The target was a heme-binding protein from Sphingomonadaceae, possibly a single domain of it: MRLWSKALLGTILAMAADGATAQSPTPLPRNTTPPSPQNMPGDYFDIPQSAQLKVPLGPPASGRNSAPLSPPAPSISQKLAGLAAQTALASCAADGYAITVAVSDADGRIKAALAADGTRDNGLYMAMHKTLTVVGFHMSTLQLREKIEQDPSVLQQVKPNMSLLPGGMPIWKQGVLVGAIATSGASAYVEEKCAADGIASIIGQL

The starting binder was a nanobody, numbered sequentially along its chain: DVQLVESGGGLVQPGGSLRLSCAASESISDDDIDAWYRQGPGEQRELVAVILPSGRTKYADSVKGRFTISRDNAKNMVYLLMSNLRPEDTAVYYCNRETIGPWGQGTQVTVSS

Predicted complex (target, then binder):
Amino acid sequence: MRLWSKALLGTILAMAADGATAQSPTPLPRNTTPPSPQNMPGDYFDIPQSAQLKVPLGPPASGRNSAPLSPPAPSISQKLAGLAAQTALASCAADGYAITVAVSDADGRIKAALAADGTRDNGLYMAMHKTLTVVGFHMSTLQLREKIEQDPSVLQQVKPNMSLLPGGMPIWKQGVLVGAIATSGASAYVEEKCAADGIASIIGQL
Amino acid sequence: DVQLVESGGGLVQPGGSLRLSCAASESISDDDIDAWYRQGPGEQRELVAVILPSGRTKYADSVKGRFTISRDNAKNMVYLLMSNLRPEDTAVYYCNRETIGPWGQGTQVTVSS
Repeated sequence: MRLWSKALLGTILAMAADGATAQSPTPLPRNTTPPSPQNMPGDYFDIPQSAQLKVPLGPPASGRNSAPLSPPAPSISQKLAGLAAQTALASCAADGYAITVAVSDADGRIKAALAADGTRDNGLYMAMHKTLTVVGFHMSTLQLREKIEQDPSVLQQVKPNMSLLPGGMPIWKQGVLVGAIATSGASAYVEEKCAADGIASIIGQL
Repeated sequence: DVQLVESGGGLVQPGGSLRLSCAASESISDDDIDAWYRQGPGEQRELVAVILPSGRTKYADSVKGRFTISRDNAKNMVYLLMSNLRPEDTAVYYCNRETIGPWGQGTQVTVSS
């Protein structure tokens, strides 16, 4: 493989990013940042309760683990979520993009997250919020944008924690949603391609 | 992430006009979906106006013909021009971009005689 081939891709990507949203991720505030009026990024300071470290450090008290839960819905395993995330990250890296990847189950619980070296702080935040959109609407974030173009009233159904940025894709098993994968840190087309490569790497094992 | 700050609200008599502004803290592109929402006292937040990446606009039936959404990417601004205001337009108005949080404090519009 020739270095000048990648240099040409780099040049094309810069020109292809003219007006695309391949913006660098913005740093998110942390829980240790003192509150300030009006200019706080709300979600990061107000990290959703599911994202805060509130899990007990030991086995949970009796109840949850002592009684059978309902039969599990079909959902992506942690092993396959990890493989899909690693493949998406590697696919983008091979094309010269440093991205963040998140994979959730069908309920929006994160099963795997990876950030390439050199990504900015908000990549995980962006990827996670794309997965919430996918599991909420059962479609890719790009498909939802196209639906909103046709019927803008759909915006009223979009929750504040759901990203409309492209790069989120559903993971289907025999017509049933079993998870979502999302990538962040590249252009819309590249993000979707890398997510699709992640899905493709696991589709035969679902 | 983008911070959005609404301004331009105030007290106005019925039939009056206001221009709401939404300043973005980061660069804006014309590929964005920009929207104005409002929430009246004791009401749920409702979509008022949207401008799509295509430049196409849509309005709630209650404001159609009276309100105009526009944007100026060079200034990182989104606008809502409100004409022929009515008491039922009294609300806190919020702008939003791509639905990514956070929501700002909004700007109060009060229409009363």

All structures and binding effects described here were computed, not measured, and remain predictions however plausible they look.

## Round 1: L52I and E98I

L52I replaced the binder's CDR2 Leu52, which lay against target Ile148, Glu149 and Pro152. E98I replaced CDR3 Glu98, which formed a salt bridge with target Arg145 and touched Leu165. Our model suggested that the pair hindered recognition of the target, so the starting sequence remained the working design. The variant could not be placed reliably, leaving no contacts to explain the result.

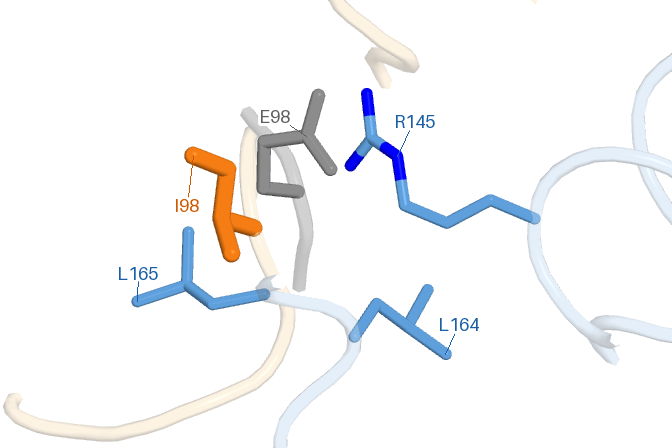
E98I beside target Arg145, Leu164 and Leu165, with the old side chain gray, the new one orange and target residues blue. Throughout, dashed lines are the polar contacts of just the one model drawn; the text goes by what most predictions agree on, which may be fewer bonds.

## Round 2: K58Y and E98D

K58Y changed CDR2 Lys58, which touched target Pro152, while E98D shortened the acid paired with target Arg145. It seemed that these substitutions left predicted affinity higher, and both were kept.

In a shifted pose, Tyr58 spread over target Pro152, Ser153, Leu155 and Gln156, hydrogen bonding to the last. Asp98 traded the salt bridge for hydrogen bonds to target Ser163 and the Leu164 backbone. Either the broad ring or the shorter acid's new bonds could have supplied the gain.

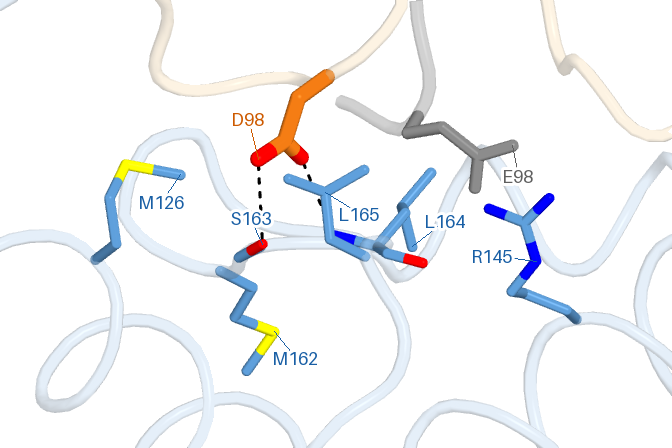
E98D with target Arg145, Ser163, Leu164 and Leu165.

## Round 3: D30N and I100V

D30N neutralized CDR1 Asp30, which had no lasting target contact. I100V trimmed CDR3 Ile100, then nestled among target Tyr125, Met126, His129, Asn161 and Ser163. Against the working design, the pair was predicted to make a better binder and was carried forward.

Val100 kept those neighbors and added target Met162, while binder Asp1 gained a salt bridge to target Arg120. The smaller side chain may have let the binder settle more favorably, though its effect was not separated from the charge removal.

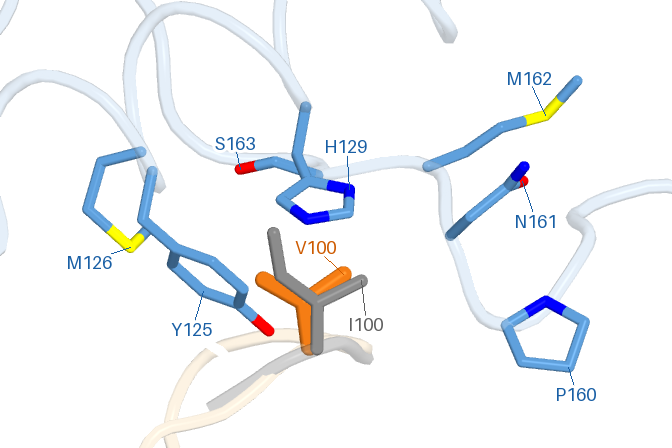
I100V among target Tyr125, Met126, His129 and Met162, with the old binder laid onto the new pose.

## Round 4: T99N

T99N replaced CDR3 Thr99, which touched target Val158 and Leu164 and hydrogen bonded to the Met162 backbone. From what the model said, it likely enhanced binding, and it joined the working design.

Asn99 bonded to the backbones of both target Lys159 and Met162. As the pose adjusted, binder Asp98 and Val100 gained hydrogen bonds to target Leu165 and Tyr125, respectively. An amide can donate two hydrogen bonds, which probably suited this loop's exposed backbone better than a hydroxyl did.

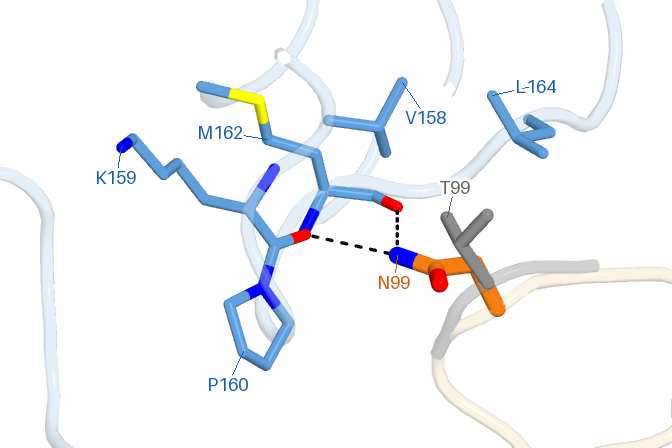
T99N with target Val158, Lys159, Met162 and Leu164, with the old binder laid onto the new pose.

## Round 5: I33D

I33D put an acid in place of CDR1 Ile33, which rested against target Arg145. Relative to the working design, it made the modelled interaction weaker and was dropped.

Asp33 found no steady partner, and binder Asp98 lost its bond to the target Leu165 backbone. Binder Asp32 gained a salt bridge to target Arg145, but that apparently did not repay the loss of nonpolar packing.

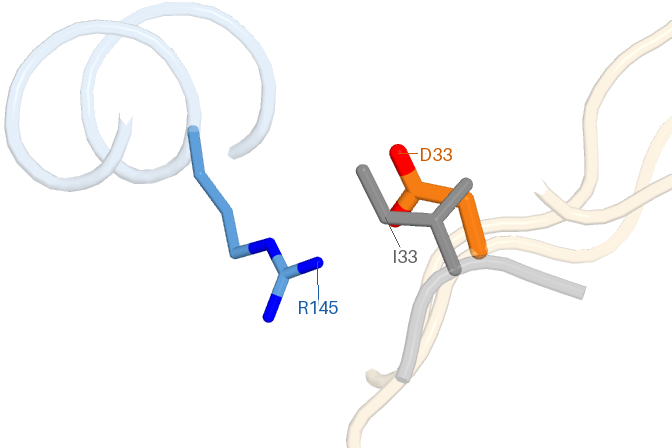
I33D beside target Arg145.

## Round 6: R56H and V100L

R56H replaced CDR2 Arg56, which bonded to the backbones of target Glu149 and Gln150 and touched Pro152. V100L enlarged Val100 in its niche by target Met126 and His129. Our model suggested that the pair greatly hindered recognition, and neither was kept.

His56 only grazed target Glu149, whereas Leu100 retained the same neighbors as valine. Histidine was probably too short to reproduce arginine's bonds, although a poorer fit of leucine may have contributed.

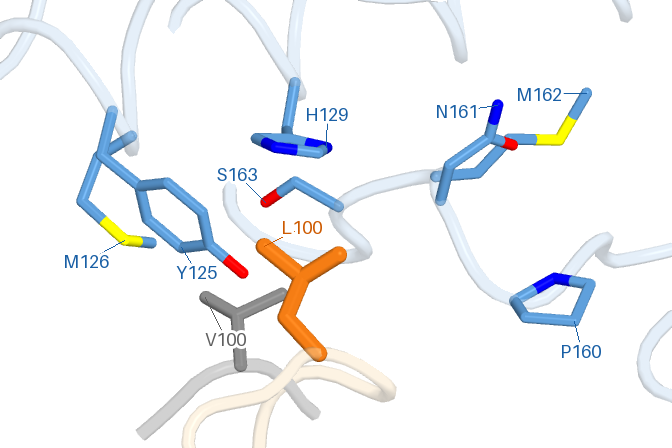
V100L among target Tyr125, Met126, His129 and Met162.

## Round 7: D32L and V100G

D32L changed CDR1 Asp32, which only brushed target Arg145, and V100G removed the side chain lying against target Met126, His129 and Asn161 through Ser163. The pair seemed to leave predicted affinity about where it was, so the working design stood.

Leu32 still hardly reached target Arg145, and Gly100 made little contact. In the shifted pose, however, binder Tyr37 met target Pro160 and binder Asp98 paired with target Arg145. These gains may have offset the lost packing and several lost hydrogen bonds.

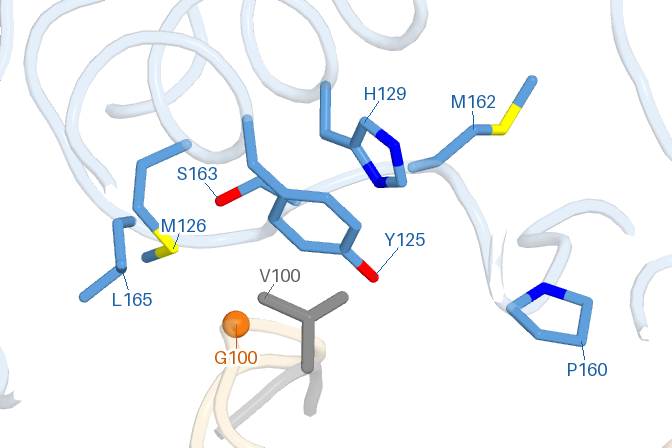
V100G with target Tyr125, Met126, His129 and Leu165.

## Round 8: S27D and I33E

S27D altered CDR1 Ser27, which had no stable contact, and I33E replaced the isoleucine resting on target Arg145. Against the working design, the result was predicted to be a much poorer binder and was discarded.

Asp27 remained unengaged, while binder Glu33 and Asp32 both formed salt bridges with target Arg145. Crowding more acids into an already acidic loop, and stripping water from them, may have cost more than the bridges returned.

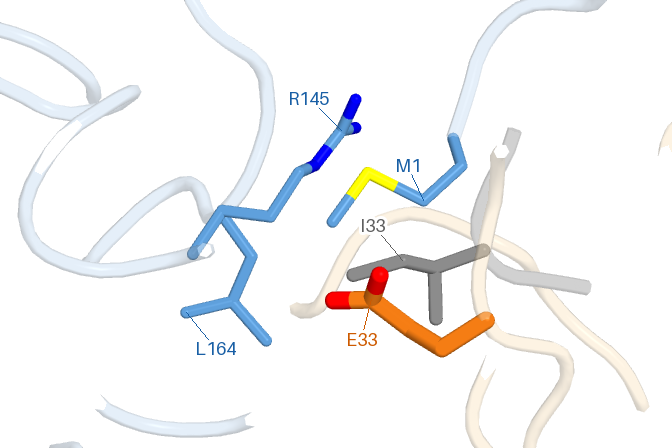
I33E with target Arg145 and Leu164.

## Round 9: L52F and Y58L

L52F enlarged the leucine on target Ile148, Glu149 and Pro152, while Y58L removed the ring spanning target Pro152 to Gln156. From what the model said, the pair likely diminished binding, and it was not adopted.

The binder took a different pose. Phe52 no longer touched target Pro152, which was Leu58's only remaining contact. Exchanging the aromatic and aliphatic positions presumably spoiled CDR2's fit along this helical surface.

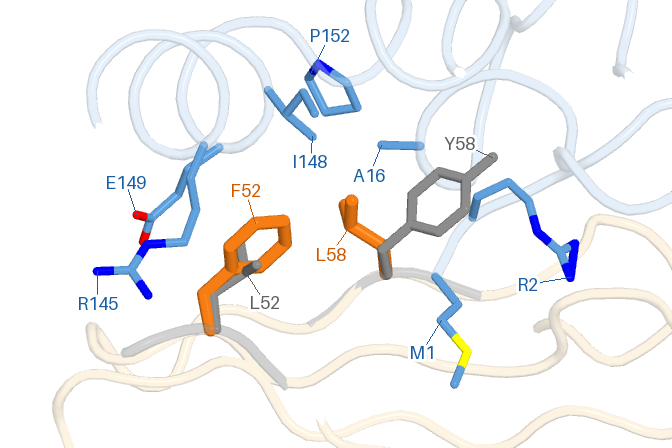
Y58L and L52F with target Ile148, Glu149 and Pro152, with the old binder laid onto the new pose.

## Round 10: S54K and R56Y

S54K replaced CDR2 Ser54, which hydrogen bonded to target Glu149, and R56Y replaced the arginine holding the target backbone at Glu149 and Gln150. Relative to the working design, they made the computed interaction far weaker, and both were rejected.

Lys54 and Tyr56 scarcely reached target Glu149, and binder Leu52 and Tyr58 each lost some packing. A positive charge near the target's acid was apparently no replacement for well-placed hydrogen bonds.

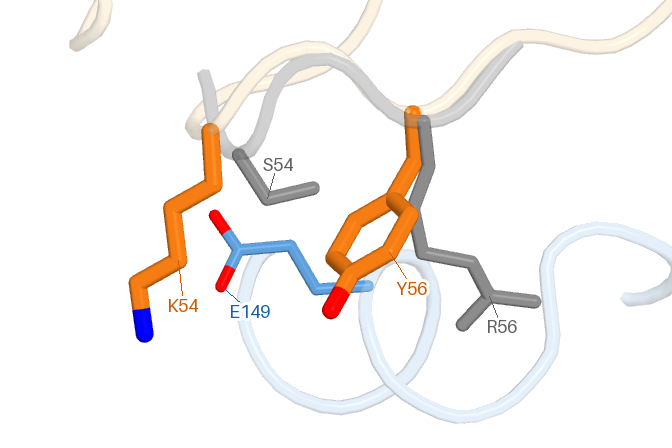
R56Y and S54K beside target Glu149, with the old binder laid onto the new pose.

## Round 11: D31S and Y58I

D31S changed CDR1 Asp31, whose backbone bonded to target Arg145. Y58I replaced the tyrosine covering target Pro152, Ser153, Leu155 and Gln156. Our model suggested that the pair severely hindered recognition, leaving the working design unchanged.

Ser31 preserved the backbone bond, but Ile58 only skimmed target Pro152 and Leu155, and binder Arg56 lost its bond to target Gln150. Losing tyrosine's ring and hydroxyl seemed the likelier cause, consistent with round 9.

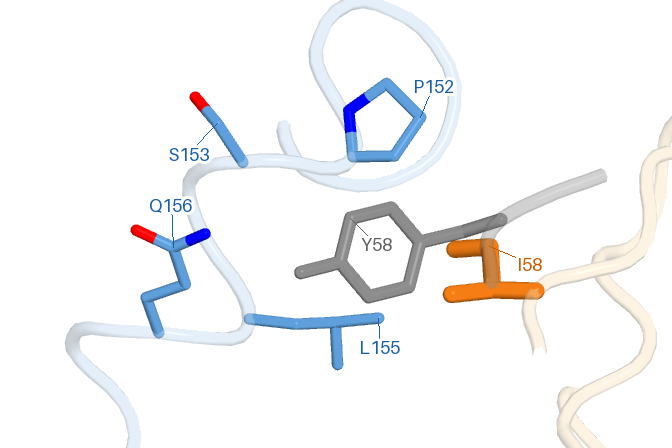
Y58I with target Pro152, Ser153, Leu155 and Gln156.

## Round 12: D32F and D98H

D32F replaced the aspartate at the fringe of target Arg145, and D98H replaced the one bonded to target Ser163 and the Leu164 and Leu165 backbones. Together they appeared to leave predicted affinity higher, and both entered the working design.

Phe32 lay against target Leu165. His98 touched target Met126 and Leu165 and kept the backbone-to-backbone bond with Leu164. The bond to target Tyr125 passed from binder Val100 to Gly101. Covering this nonpolar patch with rings plausibly outweighed the lost side-chain hydrogen bonds.

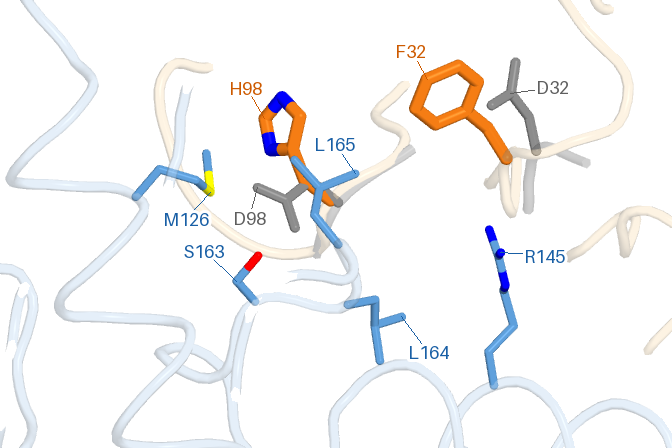
D98H and D32F with target Met126, Arg145, Leu164 and Leu165.

## Round 13: R56K and H98D

R56K replaced the arginine contacting target Glu149, Gln150 and Pro152, while H98D reverted the histidine on target Met126 and Leu165. Against the working design, the variant was predicted to be a poorer binder and was set aside.

Asp98 recovered its earlier hydrogen bonds, but Lys56 held only the target Glu149 backbone. Lysine preserved the charge yet probably could not span two carbonyls as arginine had. Losing histidine may also have mattered.

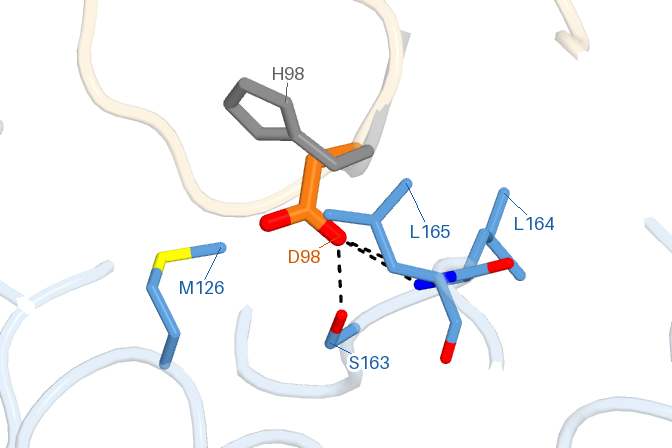
H98D with target Met126, Ser163, Leu164 and Leu165, with the old binder laid onto the new pose.

## Round 14: I33E and L52M

I33E replaced Ile33, by then resting on target Ile148, and L52M replaced the leucine on target Ile148, Glu149 and Pro152. From what the model said, the pair likely diminished binding sharply, and neither was retained.

Glu33 again paired with target Arg145, while Met52 lost target Pro152 and binder Tyr58 lost target Leu155. As in round 8, a salt bridge seemed a poor exchange for nonpolar contact.

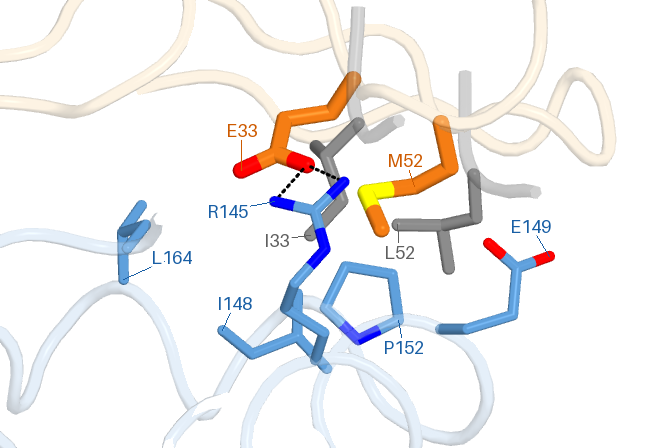
L52M and I33E with target Arg145, Ile148, Glu149 and Pro152.

## Round 15: D34M and H98D

D34M changed CDR1 Asp34, which had no persistent target contact, and H98D removed the ring on target Met126 and Leu165. Relative to the working design, the pair made the predicted interaction much weaker and was dropped.

Met34 also stayed unengaged. The pose moved, and Asp98 touched only target Leu165, without the hydrogen bonds it had recovered in round 13. Binder Asp34 may have supported the loops' shape, but the contacts did not establish that.

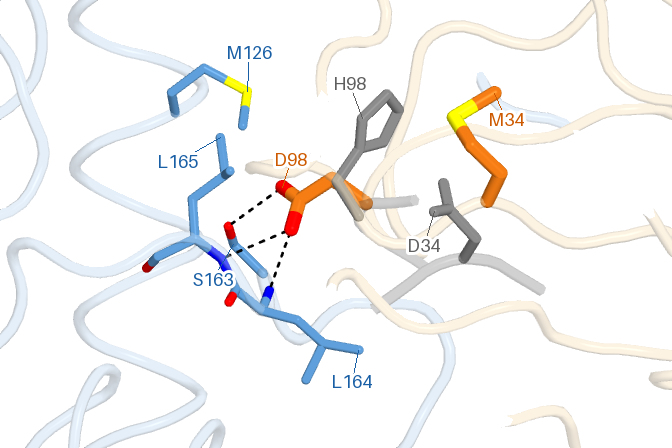
H98D and D34M with target Met126, Ser163, Leu164 and Leu165.

## The final design

The best design came from round 12 and was predicted to bind far better than the start. It carried D30N, D32F, K58Y, E98H, T99N and I100V.

Its sequence was: DVQLVESGGGLVQPGGSLRLSCAASESISNDFIDAWYRQGPGEQRELVAVILPSGRTYYADSVKGRFTISRDNAKNMVYLLMSNLRPEDTAVYYCNRHNVGPWGQGTQVTVSS

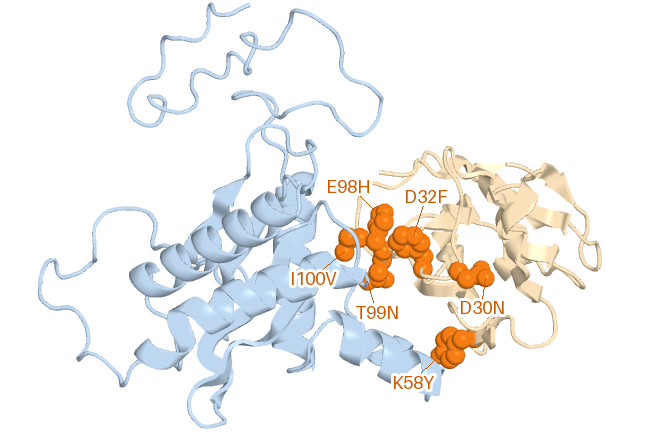
The whole final complex, with the target pale blue, the binder pale orange and side chains that differ from the start as orange spheres.

## What the predictions favored

Only T99N and I33D were tried alone, so other preferences were inferred from pairs. Along the target's helical surface from Ile148 to Gln156, the predictions favored a CDR2 with aliphatic Leu52, small polar Ser54, Arg56 reaching backbone carbonyls, and Tyr58 supplying both a ring and a hydrogen bond.

Around the target's Lys159 to Leu165 loop and neighboring helix, they favored an amide at binder position 99, compact valine at 100, and rings at 32 and 98 together covering target Leu165. Binder position 33 did best as nonpolar isoleucine.

The predictions argued against acids at binder position 33, even when they bridged to target Arg145. They also disfavored every variant that replaced binder Leu52, Arg56 or Tyr58, including those with seemingly conservative substitutions.